# Minibinder replacements against a CpXC domain-containing protein

The target was a CpXC domain-containing protein from Eubacteriales, possibly a single domain of the full protein.

Target sequence: MIVSAVATVGIQCSKCGELQFRTLSAFAFSHFNQESYSCVCGAPLLTITSIERSNFSIEYPCIYCGESHYLLTKRNHIWGEDILELVCNDKDLPIGYIGHHHEVANSCQEIKKNFVKLASQLVNDGENESEFDNFFIVYAIMEKISKMVERGQLECRCGNKNLSVEILSDKIELVCQACYAVGTIYTDNKEILRIIDSMGSIFLEDNMTWYPKDPLKGQNLVKNK

The starting binder had 63 residues and three helices: MLSKRSLKKFIRRFIKFVKKAKKNGVSKEIILKSAERFSKMLKKFSSSGSRFLIPLARWILKQ

Backbone model:
Amino acid sequence: MIVSAVATVGIQCSKCGELQFRTLSAFAFSHFNQESYSCVCGAPLLTITSIERSNFSIEYPCIYCGESHYLLTKRNHIWGEDILELVCNDKDLPIGYIGHHHEVANSCQEIKKNFVKLASQLVNDGENESEFDNFFIVYAIMEKISKMVERGQLECRCGNKNLSVEILSDKIELVCQACYAVGTIYTDNKEILRIIDSMGSIFLEDNMTWYPKDPLKGQNLVKNK
Amino acid sequence: MLSKRSLKKFIRRFIKFVKKAKKNGVSKEIILKSAERFSKMLKKFSSSGSRFLIPLARWILKQ
Repeated sequence: MIVSAVATVGIQCSKCGELQFRTLSAFAFSHFNQESYSCVCGAPLLTITSIERSNFSIEYPCIYCGESHYLLTKRNHIWGEDILELVCNDKDLPIGYIGHHHEVANSCQEIKKNFVKLASQLVNDGENESEFDNFFIVYAIMEKISKMVERGQLECRCGNKNLSVEILSDKIELVCQACYAVGTIYTDNKEILRIIDSMGSIFLEDNMTWYPKDPLKGQNLVKNK
Repeated sequence: MLSKRSLKKFIRRFIKFVKKAKKNGVSKEIILKSAERFSKMLKKFSSSGSRFLIPLARWILKQ
């Protein structure tokens, strides 16, 4: 019985977050083995590849983990009566659905609800509210660090160039994952930006600290120079 | 590399930025361009976290 020649794809764009709906025709694979669908923002939504006989591979980028997932499936699961779920394997969360239009549209409400729930938790978590409005300080420091990484100008004494970054309420810590040396950059005063802007590179020796100018502190490498 | 805790703290500060910019009448287009710039920078520290900034900004701006 040829019941479904057309399936609906409903999927969340991994770049802009908008739910997108596309029509997937079973006839699209008569002459070509691959179909790709793009979001209105230009980002890829998914790629479907016909493999020998009735096998299909579905690749879809994931907003939650930032990687693409792959699903091997059959023709009768894509154009069948039952809805096909596209999940984030790492988070066990739905990213999209393939099936009959009405069922896909209804199921995509769960995707919307999951994102709203995550966003609301982040927005309403009052215990992490900082008394310092330092987003631009943190951003500016991270932007400088990222340029140093790009230019090969961030390095630990042990030769490791891949440092981790920890963001705390009043500081950023650079931590070498090989030797555990720690560089601390205090972020509670915008004066730190002048110090960071003057730096061309960071060579993380032992534990190091960068302070805003503070007349009570004179012991750290930056302050003693 | 950014820990989950540090990523959460960055995202919370970003949310405050978007909310404040919206309250002060900054256009949706400018806020989204800023989110794109922040996302590009954050990608170097957390690829998964960087993907949340633009969708989150769009969600906040629709409220």

The site included a helical face bearing Phe135, Tyr139, Met142 and Glu150, a strand through Val165, Glu166 and Ile167, and a helical patch from Phe115 to Val123, along with loop residues such as Ile63 and Tyr64. All structures and binding effects here were predicted by a model, and none was measured.

Each design was compared with the reference, meaning the best design up to that point. Replacements always refer to binder residues.

## 1. Phe52→Tyr

Phe52→Tyr, in helix 3, was predicted to be tolerated, and the starting binder remained the reference. Phenylalanine lay against the target's Tyr64 and Leu118, while tyrosine kept only Leu118. The added hydroxyl apparently brought no net benefit.

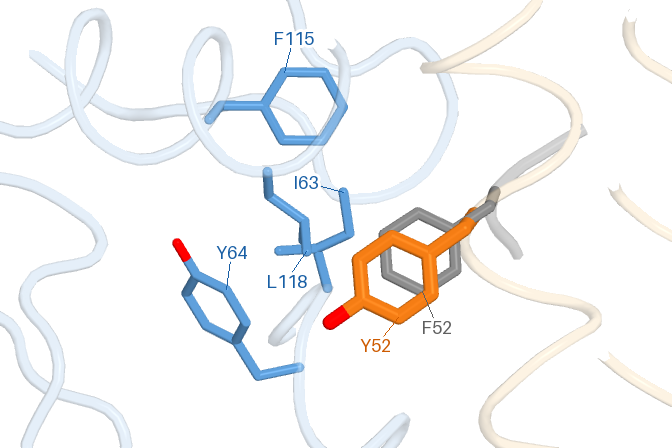
Phe52→Tyr is shown with the old side chain in gray, the new in orange, and target Ile63, Tyr64, Phe115 and Leu118 in blue. Throughout, dashed lines are the polar contacts of just the one model drawn; the text follows the consensus of the predictions, so the two can differ.

## 2. Lys44→Glu

With Lys44→Glu in helix 2, the design ranked worse. The lysine had rested against target Ser146 and formed a salt bridge with Glu150. The new complex could not be modelled reliably, but repulsion between the glutamate and target Glu150 was a plausible cause.

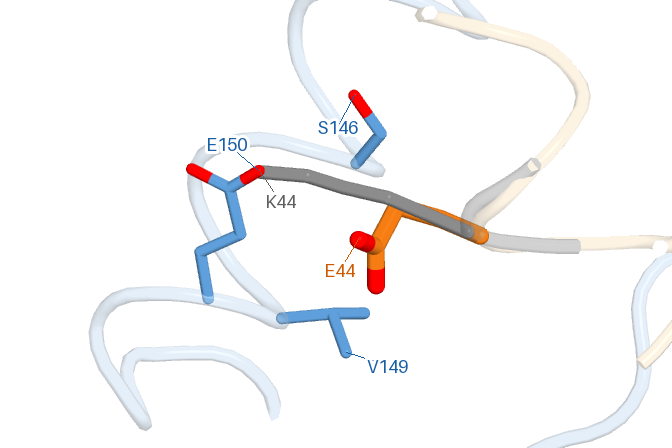
Lys44→Glu is shown beside target Ser146, Val149 and Glu150.

## 3. Lys4→Phe, Lys8→Thr, Phe52→Tyr, Arg58→Ile

Predicted affinity decreased with these four replacements. In the reference, helix 1's Lys4 had no steady partner and Lys8 paired with target Asp125. In helix 3, Phe52 met target Tyr64 and Leu118, and Arg58 met Cys16. The new binding geometry was uncertain. Since Phe52→Tyr alone was tolerated, the other replacements probably contributed.

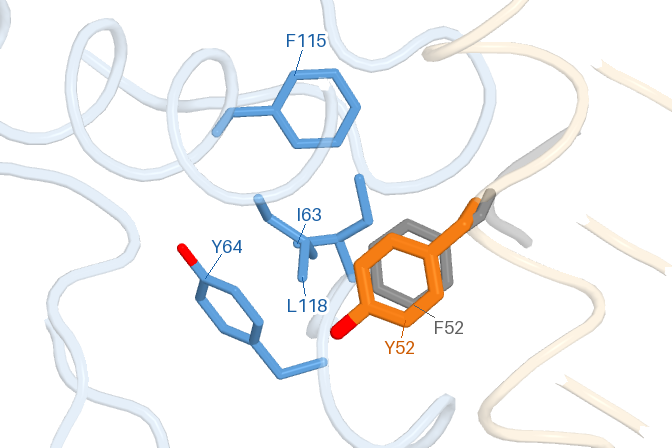
Phe52→Tyr appears with target Ile63, Tyr64, Phe115 and Leu118.

## 4. Arg13→Thr, Arg37→Ile, Arg51→Tyr

Replacing these arginines, one per helix, was predicted to destabilize the complex. Arg13 had lain against target Phe135 and hydrogen-bonded to Asn134 and the Leu168 backbone. Arg37 had a hydrogen bond to target Tyr139 and a salt bridge to Glu143, and Arg51 touched target Gly66. Losing long polar side chains may have mattered, though no dependable structure showed this.

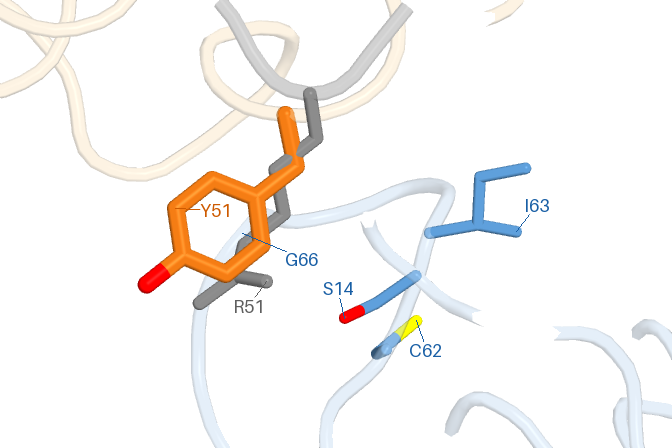
Arg51→Tyr is drawn near target Ser14, Cys62, Ile63 and Gly66.

## 5. Leu7→Ala

Leu7→Ala, in helix 1, ranked better and became the reference. Neither side chain made steady contact with the target. Elsewhere, binder Phe10 gained contact with target Tyr139, while the salt bridges to target Asp125 from Lys8 and to target Glu143 from Arg37 disappeared, as did Lys44's contact with target Ser146. The smaller residue may have let the helix settle differently, but the contacts offered no clear explanation.

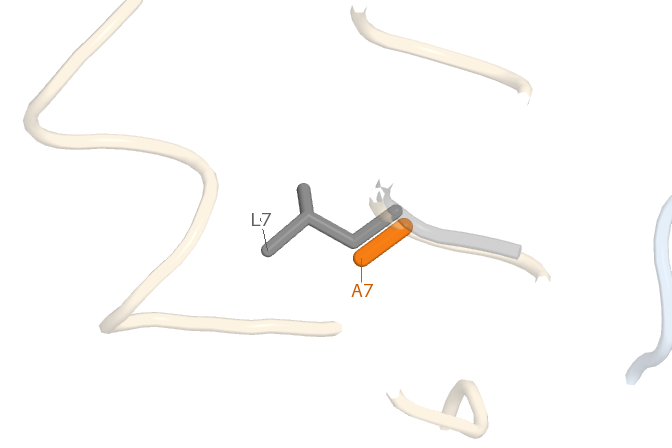
Leu7→Ala is shown with no target residue near enough to draw.

## 6. Phe38→Leu, Leu42→Ala, Lys44→Glu

These helix 2 replacements were predicted to be severely damaging. Phe38 had nestled among the target's Phe135, Phe136 and Tyr139, Leu42 had grazed target Met142, and Lys44 had paired with target Glu150. The binder could no longer be placed with confidence. Reduced hydrophobic packing may have compounded the charge reversal seen in design 2.

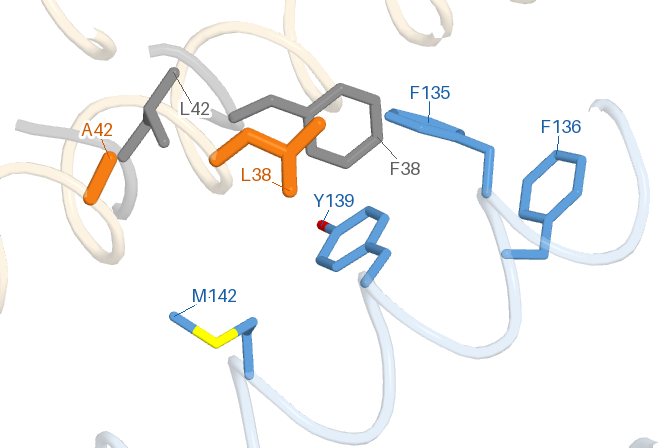
Phe38→Leu and Leu42→Ala appear with target Phe135, Phe136, Tyr139 and Met142.

## 7. Asn24→Asp, Glu36→Gln, Phe38→Leu

This combination ranked far worse. Asn24, in helix 1, had lacked a steady partner, and Glu36, in helix 2, had only brushed target Lys15. Loss of the Phe38 ring from the target's aromatic cluster, shared with design 6, was the likeliest cause. However, that replacement was never tested alone, and the new pose was unreliable.

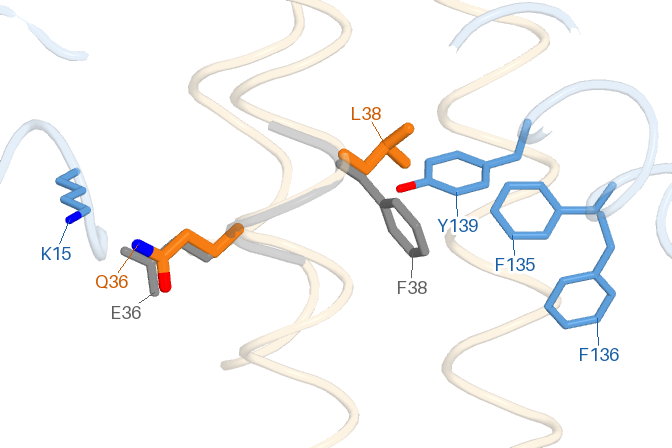
Phe38→Leu and Glu36→Gln appear with target Lys15, Phe135, Phe136 and Tyr139.

## 8. Phe14→Met, Lys16→Arg, Phe45→Glu

Together, these replacements sharply decreased predicted affinity. In helix 1, Phe14 had contacted target Phe135, and Lys16 had hydrogen-bonded to the target's Glu129 backbone. Phe45, in helix 2, had covered target Met142, Ile145 and Ser146. Burying a carboxylate on that largely nonpolar patch would probably be costly, but no trustworthy pose emerged and the effects could not be separated.

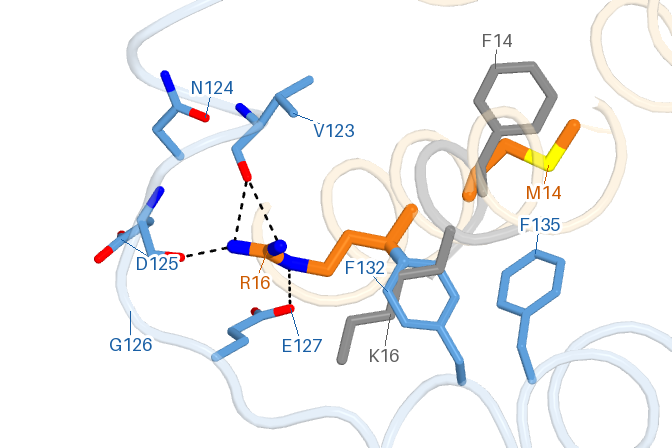
Lys16→Arg and Phe14→Met are shown with target Val123 through Glu127, Phe132 and Phe135.

## 9. Phe10→Leu

The predicted effect of Phe10→Leu, in helix 1, was negative. Phenylalanine reached the target's Phe135, Val138, Tyr139, Met142 and Ile167, whereas leucine reached only Ile167. Binder Phe17 also lost target Phe136, although Arg37 regained its salt bridge with target Glu143. Leucine was apparently too small to span the hydrophobic surface between helix and strand.

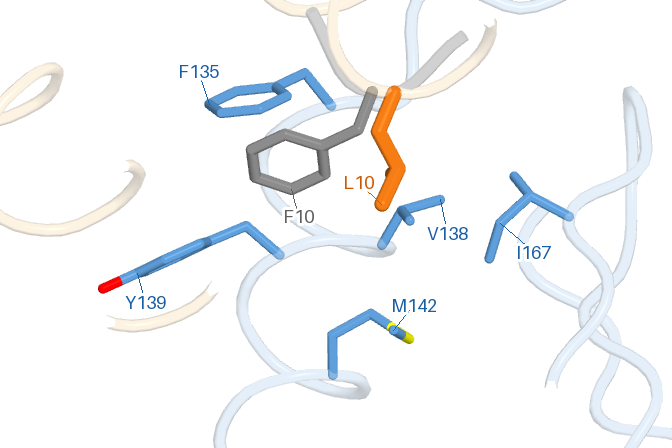
Phe10→Leu is drawn among target Phe135, Val138, Tyr139, Met142 and Ile167.

## 10. Arg13→Lys, Gly49→Lys, Trp59→Tyr

This set was predicted to be advantageous and was carried into the reference. Lys13 kept arginine's contacts with target Asn134 and Phe135, and added a salt bridge to Glu131 and contact with Val138. In helix 3, position 49 still had no steady partner, while Tyr59 kept target Ala119 and Val123 and exchanged Phe115 for Ser120. Binder Lys9 and Lys16 also engaged target Glu131. Better pairing with this acidic loop may have helped, though no replacement was isolated.

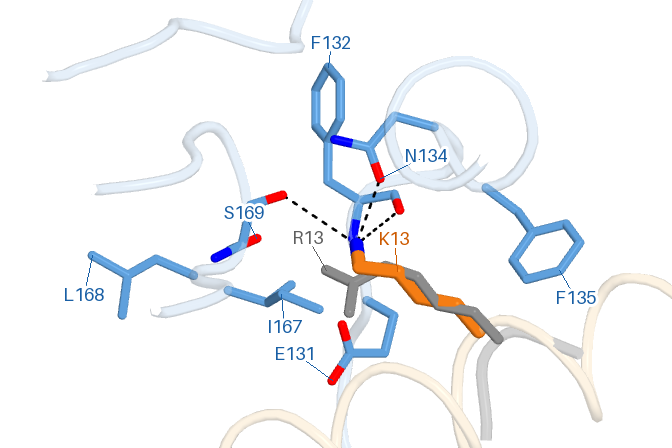
Arg13→Lys appears with target residues including Glu131, Phe132, Asn134, Phe135 and Ser169.

## 11. Leu32→Asp, Lys43→Tyr, Lys44→Arg, Phe52→Tyr

Predicted affinity increased with these four replacements, and all entered the reference. Positions 32 and 43, in helix 2, made no steady target contact before or after. Arg44 gave up lysine's salt bridge to target Glu150 and only skimmed Ser146. The ring at position 52 shifted from target Leu118 to Ile63 and Tyr64. Binder Lys8 and Arg12 gained contacts with target Leu122, while salt bridges to target Glu127 and Lys15 were lost. The benefit could not be traced to one change.

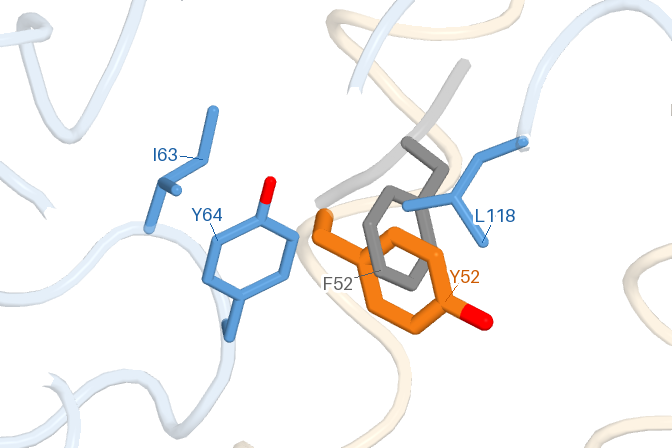
Phe52→Tyr is shown beside target Ile63, Tyr64 and Leu118.

## 12. Phe17→Ile

Phe17→Ile, in helix 1, ranked about the same and was not kept. Both side chains leaned on target Phe135, suggesting that a branched hydrophobic residue could serve here as well as a ring.

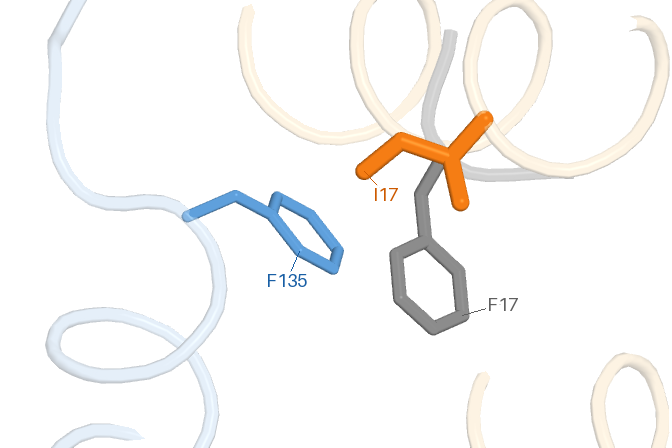
Phe17→Ile is shown beside target Phe135.

## 13. Leu2→Asn, Phe10→Lys, Lys13→Glu, Phe45→Leu

These replacements were predicted to destabilize the complex greatly. Leu2, in the N-terminal loop, had contacted target Met142, Val165 and Ile167, adjoining the surface under binder Phe10. Lys13 had hydrogen-bonded to target Asn134, and Phe45 had covered target Met142, Ile145 and Ser146. No reliable arrangement was found. Polar groups on hydrophobic surfaces and a glutamate near the acidic loop were plausible liabilities.

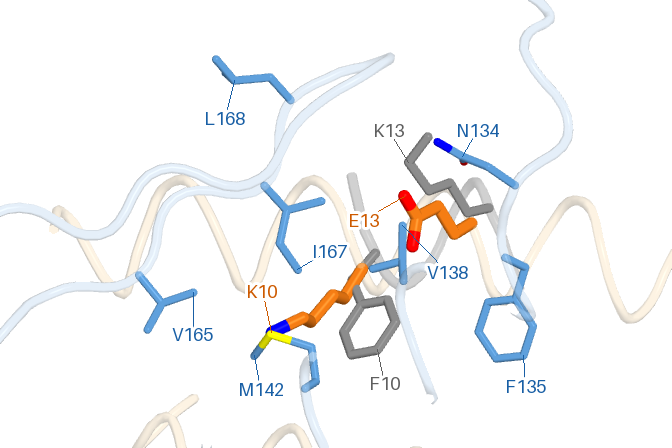
Lys13→Glu and Phe10→Lys are overlaid on the reference pose, with target residues including Asn134, Phe135, Met142 and Ile167.

## 14. Lys13→Gln

The predicted effect of Lys13→Gln was neutral, so lysine stayed. Glutamine kept contact with target Phe135 but traded hydrogen bonds to Asn134 and the Ser169 backbone for bonds to the Ser130 and Phe132 backbones. Binder Lys20 gained a salt bridge to target Glu131. The new polar contacts seemed to compensate for the old.

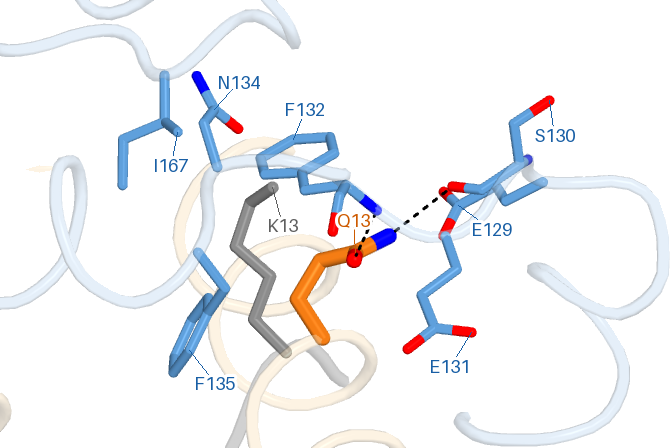
Lys13→Gln appears with target Glu129 through Phe132, Asn134, Phe135 and Ile167.

## 15. Ser6→Thr, Lys49→Arg, Tyr52→Gly, Leu56→Tyr

The design with these replacements ranked worse. In helix 1, Thr6 still touched target Ile167 but lacked serine's hydrogen bonds to Glu166 and the Ile167 backbone. Binder Leu2 and Ser3 also lost contacts with that strand. In helix 3, position 49 remained peripheral, Gly52 lost target Tyr64 and scarcely reached Ile63, and Tyr56 exchanged target Leu122 for Ile63. A looser hold on the strand and the missing ring at position 52 could both have contributed.

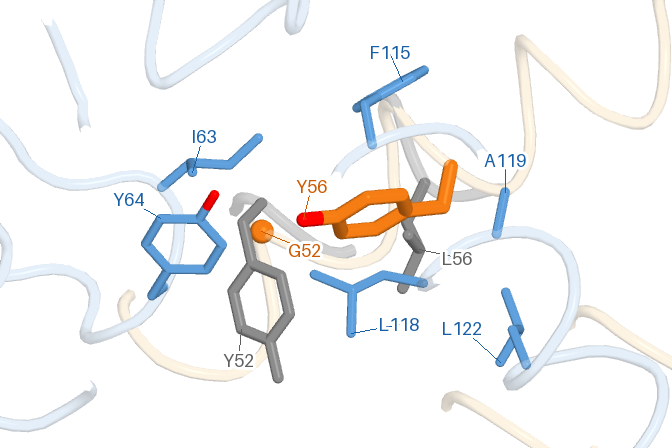
Leu56→Tyr and Tyr52→Gly appear with target Ile63, Tyr64, Phe115, Leu118, Ala119 and Leu122.

## 16. Phe45→Leu

On its own, Phe45→Leu was predicted to stabilize the complex, and it was kept. Leucine covered the same target residues as phenylalanine (Met142, Ile145 and Ser146), and binder Ser3 gained a backbone hydrogen bond with target Val165. The smaller side chain may have fitted more comfortably, which suggested that design 13 had suffered from its other replacements.

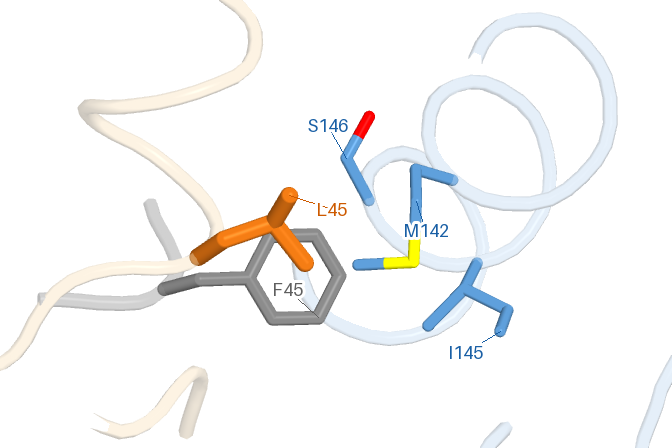
Phe45→Leu is drawn against target Met142, Ile145 and Ser146.

## The resulting binder and the target's preferences

Design 16 was the best overall: MLSKRSAKKFIRKFIKFVKKAKKNGVSKEIIDKSAERFSKMLYRLSSSKSRYLIPLARYILKQ

It ranked far better than the start and had a confidently predicted interface. It carried Leu7→Ala, Arg13→Lys, Leu32→Asp, Lys43→Tyr, Lys44→Arg, Phe45→Leu, Gly49→Lys, Phe52→Tyr and Trp59→Tyr.

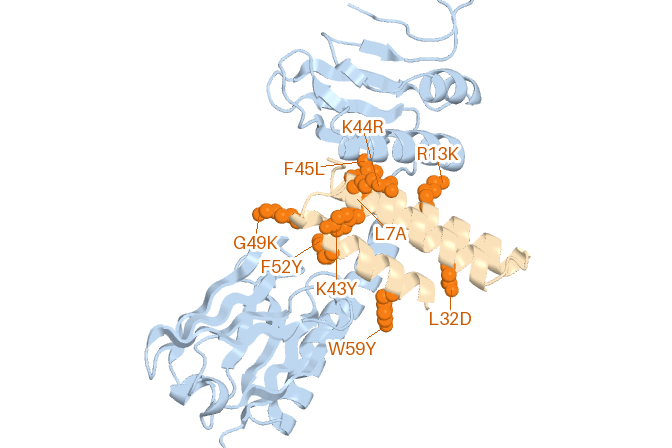
The final complex shows the target in pale blue, the binder in pale orange, and side chains differing from the start as orange spheres.

The predictions favored hydrophobic cover for target Phe135, Tyr139 and Met142. On the binder, that meant phenylalanine at position 10 and probably 38, leucine at 45, and either phenylalanine or isoleucine at 17, with Phe14 and Met41 alongside. Binder Leu2, Ser3 and Ser6 held the target strand through packing and hydrogen bonds. An aromatic residue at binder position 52, with Leu56 and Tyr59, covered the target's Tyr64 and Ala119 region.

At the rim, the predictions favored lysine or glutamine at binder position 13, near the acidic loop, and lysine or arginine at 44. They disfavored glutamate at 44 and a smaller side chain at 10. On evidence from combined replacements only, they also argued against putting charges at 10 or 45, removing the rings at 38 or 52, and disturbing the N-terminal contacts with the strand.